Client: A tryptophan near the end of my target sits at the site I care about. The target is an aldehyde-activating protein from Paracoccaceae, possibly a single domain of it, and the binder is an antibody Fv.

Target: MAASCLCGACRFTLPGPAGEITACHCHQCRSLSGHYSASFDVEEAAVEWLSRDGLAEYRTKGGGVRGFCNGCGSSLWFRAADGGFSVEAGAVDGPTGGRLAGHIFVAEKGRYYAIDDGLPQVPGWE

Starting design: VH: EVTLKESGPALVKPTQTLTLTCTFSGFKFNSKRAYIGWIRQPPGKALEWLANIFSNDKKKYNPSLKNRLTISKDTSKNQVVLTMTNMDPVDTATYYCARFILFSFMVWGQGTMVTVSS VL: DIQMTQSPSSLSASVGDRVTITCLASEDVFGVLAWYQQKPGKAPKLLIPAAGNLDSGVPSRFSGSGSGTDYTLTISSLQPEDFATYYCQQDYTGLITFGGGTKVEIK

Predicted complex (target, then binder):
């Protein structure tokens, strides 16, 4: 699968199809994405970068690292402190081959929307 | 192929501490969507969840057993370890480890029977 | 703790019967409910996941339904190999609880 930021400065490929896609409604994910984050697991070693020209990183207090484009602001990936790696489903340029499977951190959900898809919801995670 | 296998003593005396090891293969223990948990089942009775451990070392315990349980991991050996103190004959059960993904125990070990008797 | 009340505790049915197993939660579990099948002497096997599709050999005669506190496992046409004990499981708060189990016997 091909993935990129809005302006094209960040471009990469990753194996598909996506597995189960998880929606995270925590405050950090909402702030970074402008809504909730929807992501799936990827082996970082399987990611092939075509361009990293705009790639910037933000280290969270929990030791994770968020990758984003510093030109257009697109949220791209997250690396957990223990090396786990996930990609934003919205960064994939075509079909992901995966589906939304559930919602985590729903206790921190924005008040401006409802979750009506019938999928499992948990107040937190971890 | 994802596999998990429980190991430990088959017989434990009352008041002793039980130590069980879950050895896993076929996945890296680094996903934020997954953890490893322990579940037990007394003969002829229902499943009872004991504890979970996440890759970031966060842990959760069954509240009724919390003061008797310790869960830990050694990622270099692909192992998760459960310790249960002050064993009693009512703790006689088959003990399972299982990989939890999102909201379900997707892959289970075969289980190991632990008998607690004098 | 969220208590899971599973009913019936046991049942006997004929091959071809429609079987329904109910799980009642003490509070809303928001769809975070899974079903397991356990045959004698074997580990439990995930039957109906709370999330996603199992791309597995689970027969189409098994289905899960429900919301809120009320959840149901249905076997649309009981087969001889469906002799087993069935468990529901919730993980809404991360403190996992199982139902008491339903033993299904085939006449």
């Amino acid at each position: 699968m091909a993935a990129s930021c809005l302006c094209g400065a960040c471009r990469f490929t990753l194996p598909g199809p996506a597995g189960e896609i998880t929606a995270c409604h925590c405050h950090q994910c909402r702030s970074l994405s402008g809504h909730y984050s929807a992501s799936f697991d990827v082996e970082e070693a399987a990611v092939e970068w075509l361009s990293r020209d705009g790639l910037a990183e933000y280290r969270t207090k929990g030791g994770g690292v968020r990758g984003f484009c510093n030109g257009c602001g697109s949220s791209l990936w997250f690396r957990a402190a223990d090396g786990g790696f996930s990609v934003e489903a919205g960064a994939v340029d075509g079909p992901t081959g995966g589906r939304l499977a559930g919602h985590i951190f729903v206790a921190e959900k924005g008040r401006y929307y409802a979750i009506d898809d019938g999928l499992p919801q948990v107040p937190g995670w971890e | 192929e994802v596999t998990l296998k429980e190991s430990g003593p088959a017989l434990v005396k009352p008041t002793q501490t039980l130590t069980l090891t879950c050895t896993f293969s076929g996945f890296k223990f680094n996903s934020k969507r997954a953890y490893i948990g322990w579940i037990r089942q007394p003969p002829g009775k229902a499943l009872e969840w004991l504890a979970n451990i996440f890759s970031n070392d966060k842990k959760k315990y069954n509240p009724s057993l919390k003061n008797r349980l310790t869960i830990s991991k050694d990622t270099s050996k692909n192992q998760v370890v459960l310790t249960m103190t002050n064993m009693d004959p009512v703790d006689t059960a088959t003990y399972y480890c299982a990989r939890f993904i999102l909201f379900s125990f997707m892959v289970w070990g075969q289980g190991t029977m632990v008998t607690v008797s004098s | 703790d969220i208590q899971m009340t599973q009913s019936p505790s046991s049942l006997s049915a004929s091959v071809g019967d429609r079987v329904t197993i109910t799980c009642l939660a003490s509070e809303d579990v928001f769809g975070v409910l899974a079903w397991y099948q356990q045959k004698p002497g074997k580990a439990p096997k995930l039957l109906i996941p709370a999330a996603g599709n199992l791309d597995s050999g689970v027969p189409s005669r098994f289905s899960g339904s429900g919301s809120g506190t009320d959840y149901t496992l249905t076997i649309s046409s009981l087969q001889p190999e469906d002799f087993a004990t069935y468990y529901c499981q919730q993980d809404y708060t991360g403190l996992i609880t199982f139902g008491g189990g339903t033993k299904v016997e085939i006449k």

Consultant: That is Trp125. Numbering runs sequentially along each chain, without an antibody scheme. I mark binder residues heavy or light; unmarked ones are the target's. Every structure here is a computational prediction, and every outcome is computed from its interface rather than measured.

Client: The first trial is light A51M, in CDR-L2, where the alanine rests against Ala101. What happens?

Consultant: The variant is predicted to bind much more weakly. It has no reliable placement on the target, so I can only suggest that methionine needs more room than is available.

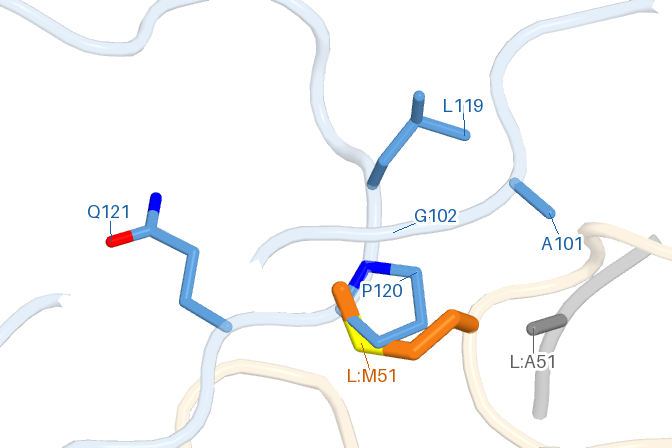
Light A51M is overlaid on the parent's pose near Ala101 and Leu119, with the old side chain gray, the new one orange and target residues blue. Only one of the repeated predictions is pictured each time, with dashes for its possible hydrogen bonds; the description keeps to bonds found in a majority of the models.

Client: What about heavy F54R + light V32L? The phenylalanine lies against Trp125 and Glu126, the valine against Pro120 and Val122.

Consultant: The modelled interaction gets much weaker. The pose is too uncertain to read contacts from, and neither mutation can be blamed alone.

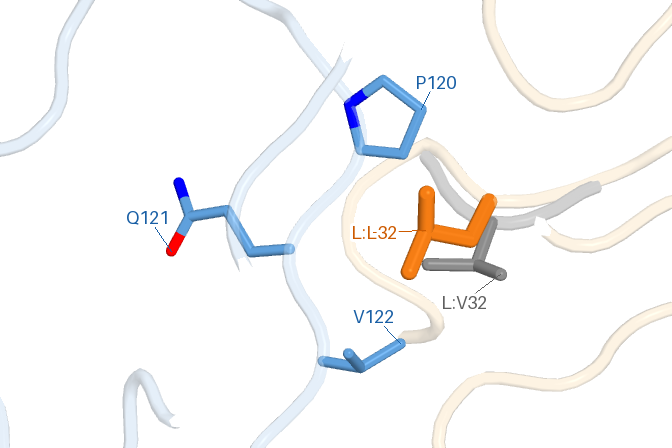
Light V32L is overlaid on the parent's pose beside Pro120, Gln121 and Val122.

Client: Light G31N replaces a CDR-L1 glycine that just grazes Pro120. How does it fare?

Consultant: It is predicted to bind much more tightly and becomes the parent sequence. The asparagine hydrogen-bonds to the backbone of Gly118, probably anchoring the loop. Elsewhere, heavy Tyr35 meets Trp125, heavy Leu102 trades Glu20 for Ile104 and Trp125, and heavy Phe103 leaves Trp125.

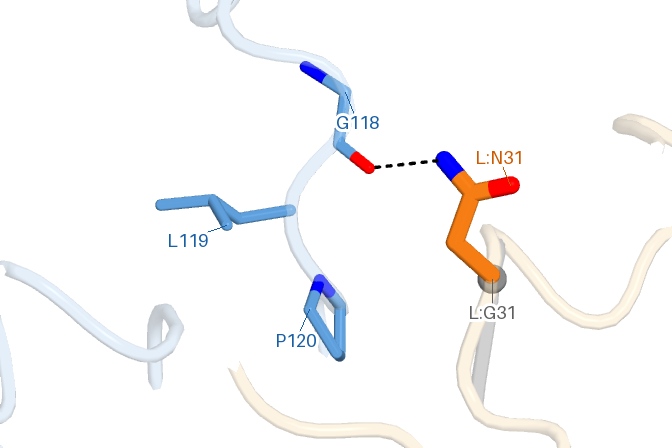
Light G31N is shown with Gly118, Leu119 and Pro120.

Client: And light A51R, back at the alanine touching Ala101?

Consultant: Predicted binding is weaker. Arginine only brushes Gly118 and Leu119. Together with the methionine result, this suggests that a small side chain fits better than a long one.

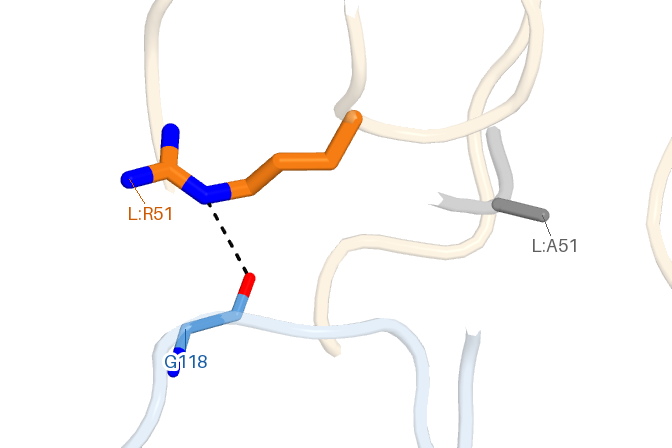
Light A51R appears near Gly118, with the parent overlaid on the new pose.

Client: Next door, light Gly52 skims Ala101 and Leu119. What does light G52K do?

Consultant: It weakens the modelled interaction. Lysine finds no lasting partner, light Ala51 loses Ala101, and heavy Leu102 slips from Ile104 and Trp125 back to Glu20. The added side chain may shift how the binder sits.

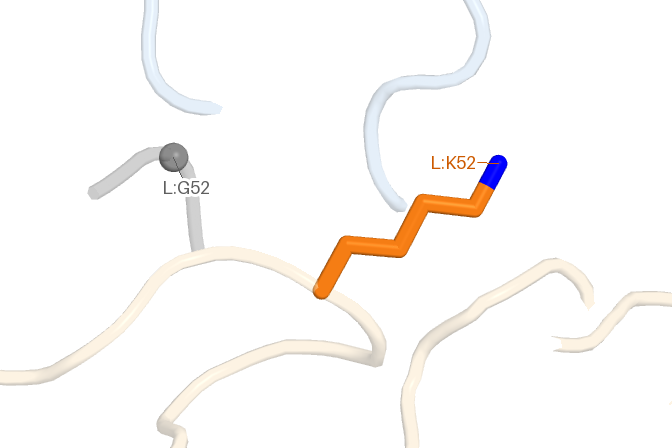
Light G52K is shown with the parent overlaid on the new pose and no target residue close enough to draw.

Client: How about heavy Y35F + N56S? The tyrosine touches Trp125, and the asparagine hydrogen-bonds to Glu126.

Consultant: This pair is predicted to bind more tightly, and both join the parent sequence. Heavy Phe35 stays against Trp125, heavy Ser56 grazes Asp82, and heavy Lys60 gains a hydrogen bond to the Trp125 backbone. The tyrosine hydroxyl seems dispensable, but the credit cannot be assigned to either mutation.

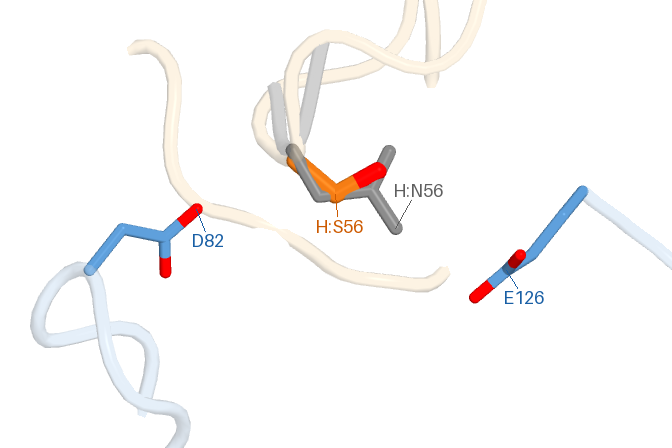
Heavy N56S is shown with Asp82 and Glu126.

Client: Heavy F54L changes the CDR-H2 ring lying against Trp125 and Glu126. What follows?

Consultant: A much weaker modelled interaction. Leucine keeps only Glu126, while heavy Lys60 loses its backbone bond and heavy Phe103 loses Ile104. Being hydrophobic is apparently not enough; the side chain probably has to reach the tryptophan.

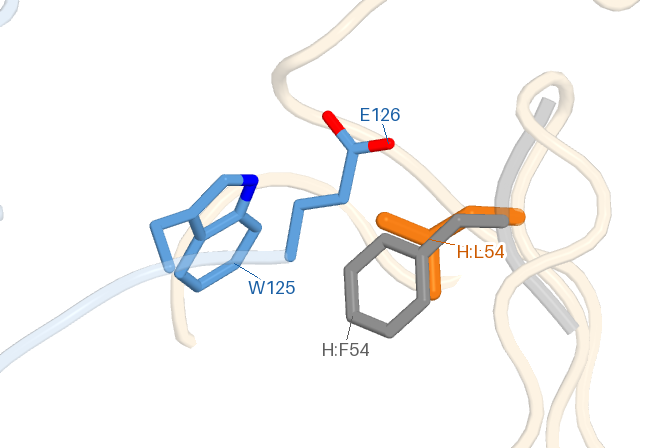
Heavy F54L is shown with Trp125 and Glu126.

Client: What of light G52L + Y92D? The glycine skims Ala101 and Leu119, and the CDR-L3 tyrosine lies along Gln121, Val122 and Pro123.

Consultant: The variant is predicted to bind much more weakly. Leucine makes no consistent contact, aspartate merely brushes Pro123, and heavy Phe35 leaves Trp125. Replacing a broad ring with a small charged group probably suits this largely nonpolar stretch poorly, though losing the glycine may also cost.

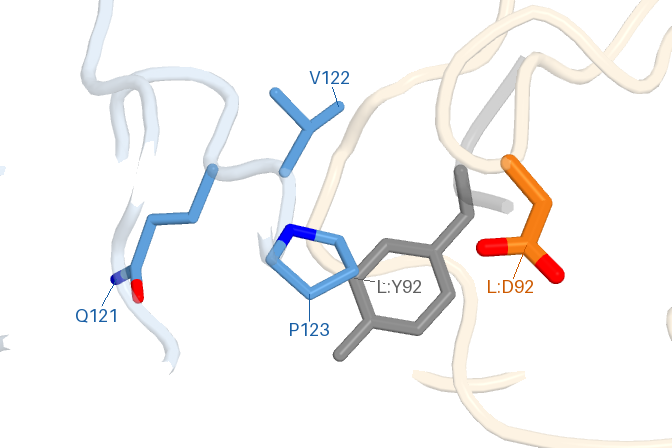
Light Y92D is shown with Gln121, Val122 and Pro123.

Client: In CDR-H1, heavy Arg33 forms a salt bridge with Asp41, hydrogen-bonds to Thr22 and Ser39, and touches Phe40; heavy Ala34 grazes Trp125. How does heavy R33Y + A34T do?

Consultant: The modelled interaction gets weaker. Tyrosine contacts Thr22, Asp41 and Ile104 and hydrogen-bonds to Ser39, while threonine still only grazes Trp125. Heavy Phe35 loses that tryptophan. The missing salt bridge is a plausible cause, although the pair does not isolate it.

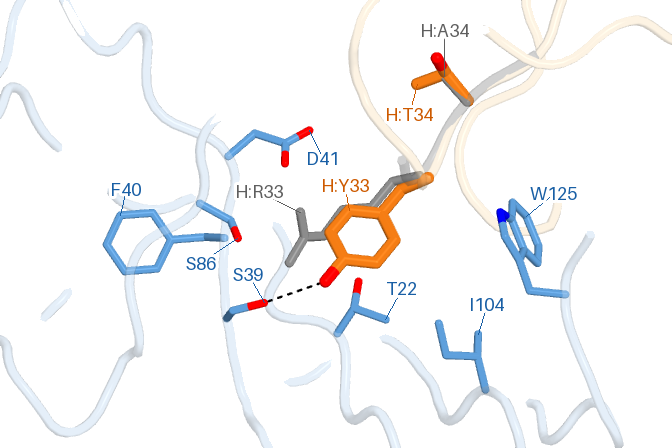
Heavy R33Y + A34T is shown with Thr22, Ser39, Asp41, Ile104 and Trp125.

Client: Heavy Phe103, in CDR-H3, sits among Gly102, Ile104, Pro120 and Val122. What happens with heavy F103T?

Consultant: Predicted binding becomes much weaker. Threonine holds on to Pro120 alone, and is likely too small and polar to span this hydrophobic patch.

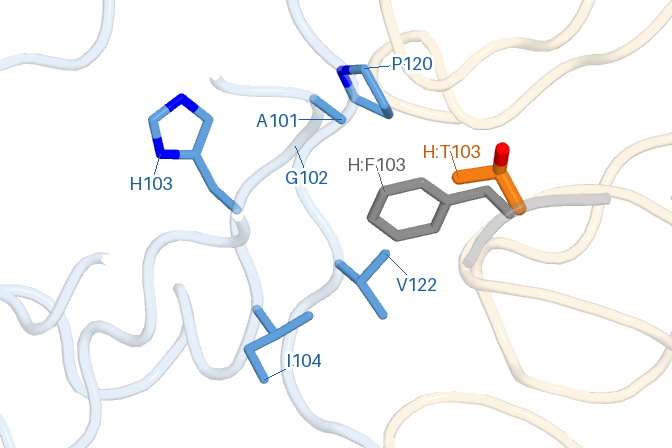
Heavy F103T is shown with Gly102, Ile104, Pro120 and Val122.

Client: And heavy F54R by itself, replacing the ring beside Trp125 and Glu126?

Consultant: It is predicted to bind more weakly. Arginine reaches both residues and hydrogen-bonds to the Trp125 backbone, which may be why it costs less than leucine. However, heavy Phe35, heavy Lys60 and heavy Phe100 all lose Trp125, suggesting that phenylalanine better supports the cluster around it.

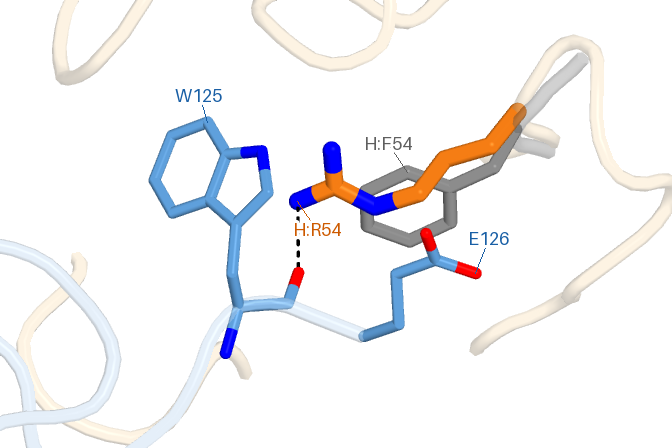
Heavy F54R is shown with Trp125 and Glu126.

Client: Heavy M106R alters a CDR-H3 methionine with no regular target contact. What is the result?

Consultant: The modelled interaction gets stronger, and the mutation enters the parent sequence. The new arginine forms a salt bridge with Glu20. Heavy Arg33 now pairs with Glu20 too, giving up Ser39 and Phe40. Matching this acidic residue with positive charge is the likely benefit.

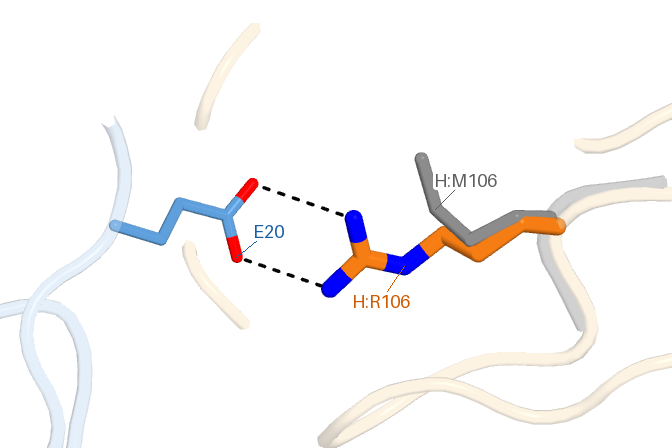
Heavy M106R is shown with Glu20.

Client: Heavy Leu102 touches Thr22, Ile104 and Trp125. What does heavy L102F bring?

Consultant: Weaker predicted binding. The ring keeps Thr22 and Ile104 and adds Ala101 and Gly102, but leaves Trp125. Heavy Phe103 meanwhile exchanges Gly102 for Trp125, so the larger residue may displace its neighbour.

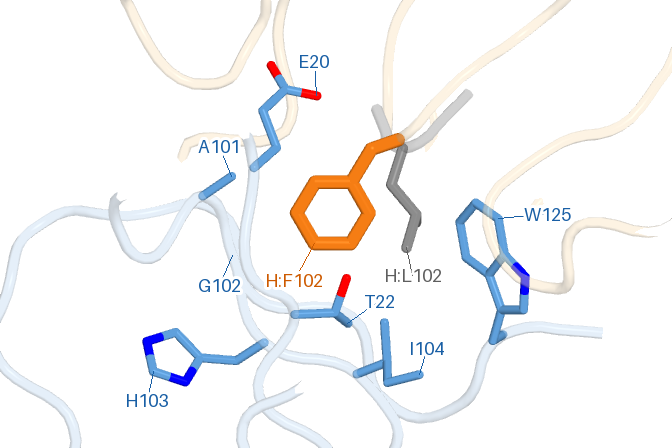
Heavy L102F is shown with Thr22, Ala101, Gly102, Ile104 and Trp125.

Client: What about light V32W, where the valine meets Pro120, Gln121 and Val122?

Consultant: That variant is predicted to bind much more weakly. Tryptophan keeps those contacts and even reaches Trp125, but heavy Phe103 loses Ile104 and Val122, and heavy Arg33 loses its bridge to Glu20. The bulk probably crowds CDR-H3 out of position.

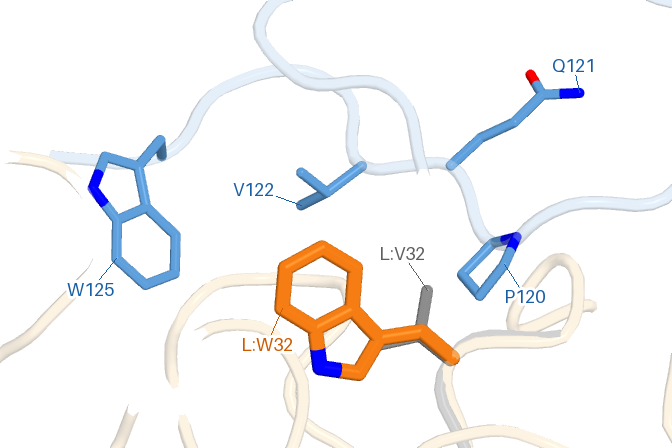
Light V32W is shown with Pro120, Gln121, Val122 and Trp125.

Client: Heavy F103Y adds a hydroxyl to the ring among Gly102, Ile104, Pro120 and Val122. How does that go?

Consultant: The modelled interaction gets weaker. Tyrosine hydrogen-bonds to the His103 backbone but loses Ile104. As with threonine, the lost nonpolar contact seems to matter, and the new bond apparently does not repay it.

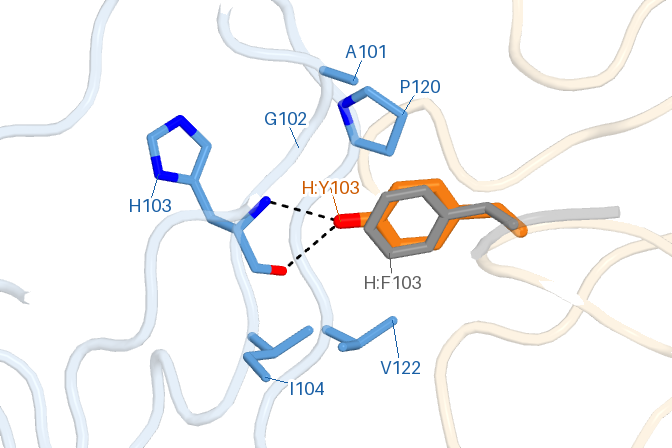
Heavy F103Y is shown with Gly102, His103, Ile104, Pro120 and Val122.

Client: Which design ranks highest overall?

Consultant: The one carrying light G31N and heavy Y35F + N56S + M106R. It is predicted to bind much more tightly than the start, with a confidently modelled interface, though whether it really binds is unknown.

Final design: VH: EVTLKESGPALVKPTQTLTLTCTFSGFKFNSKRAFIGWIRQPPGKALEWLANIFSSDKKKYNPSLKNRLTISKDTSKNQVVLTMTNMDPVDTATYYCARFILFSFRVWGQGTMVTVSS VL: DIQMTQSPSSLSASVGDRVTITCLASEDVFNVLAWYQQKPGKAPKLLIPAAGNLDSGVPSRFSGSGSGTDYTLTISSLQPEDFATYYCQQDYTGLITFGGGTKVEIK

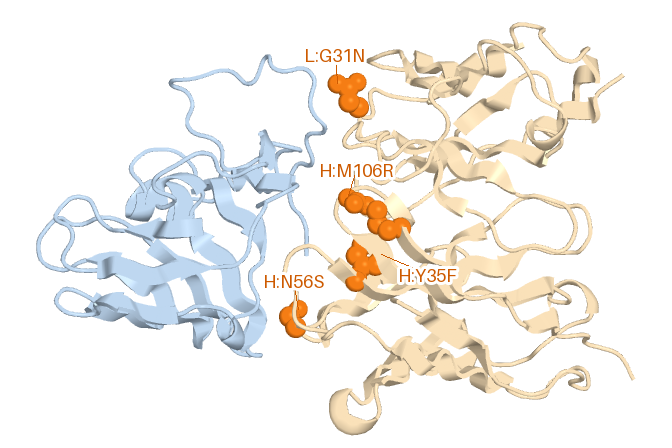
The whole final complex shows the target in pale blue, the binder in pale orange and the side chains that differ from the start as orange spheres.

Client: So what does this target want from a binder?

Consultant: The predictions favor a closely fitted hydrophobic centre. Heavy Phe35, heavy Phe54, heavy Phe100 and heavy Leu102 surround Trp125. Heavy Phe103 spans Ile104, Pro120 and Val122, while compact light Val32 and aromatic light Tyr92 cover the stretch from Pro120 to Pro123.

Around that centre they favor polar groups with definite partners: light Asn31 for the Gly118 backbone, heavy Arg33 and heavy Arg106 for Glu20, heavy Lys28 for Glu43 and heavy Lys32 for Asp82. Those lysines and heavy Phe100 are supported by modelled contacts alone, and heavy Arg33 and light Tyr92 are replaced only in paired trials.

They argue against long side chains at light 51 and 52, extra bulk at light 32 or heavy 102, and giving up phenylalanine at heavy 54 or 103. In these models, a new contact tends not to pay when it disturbs the packing around Trp125 and Ile104.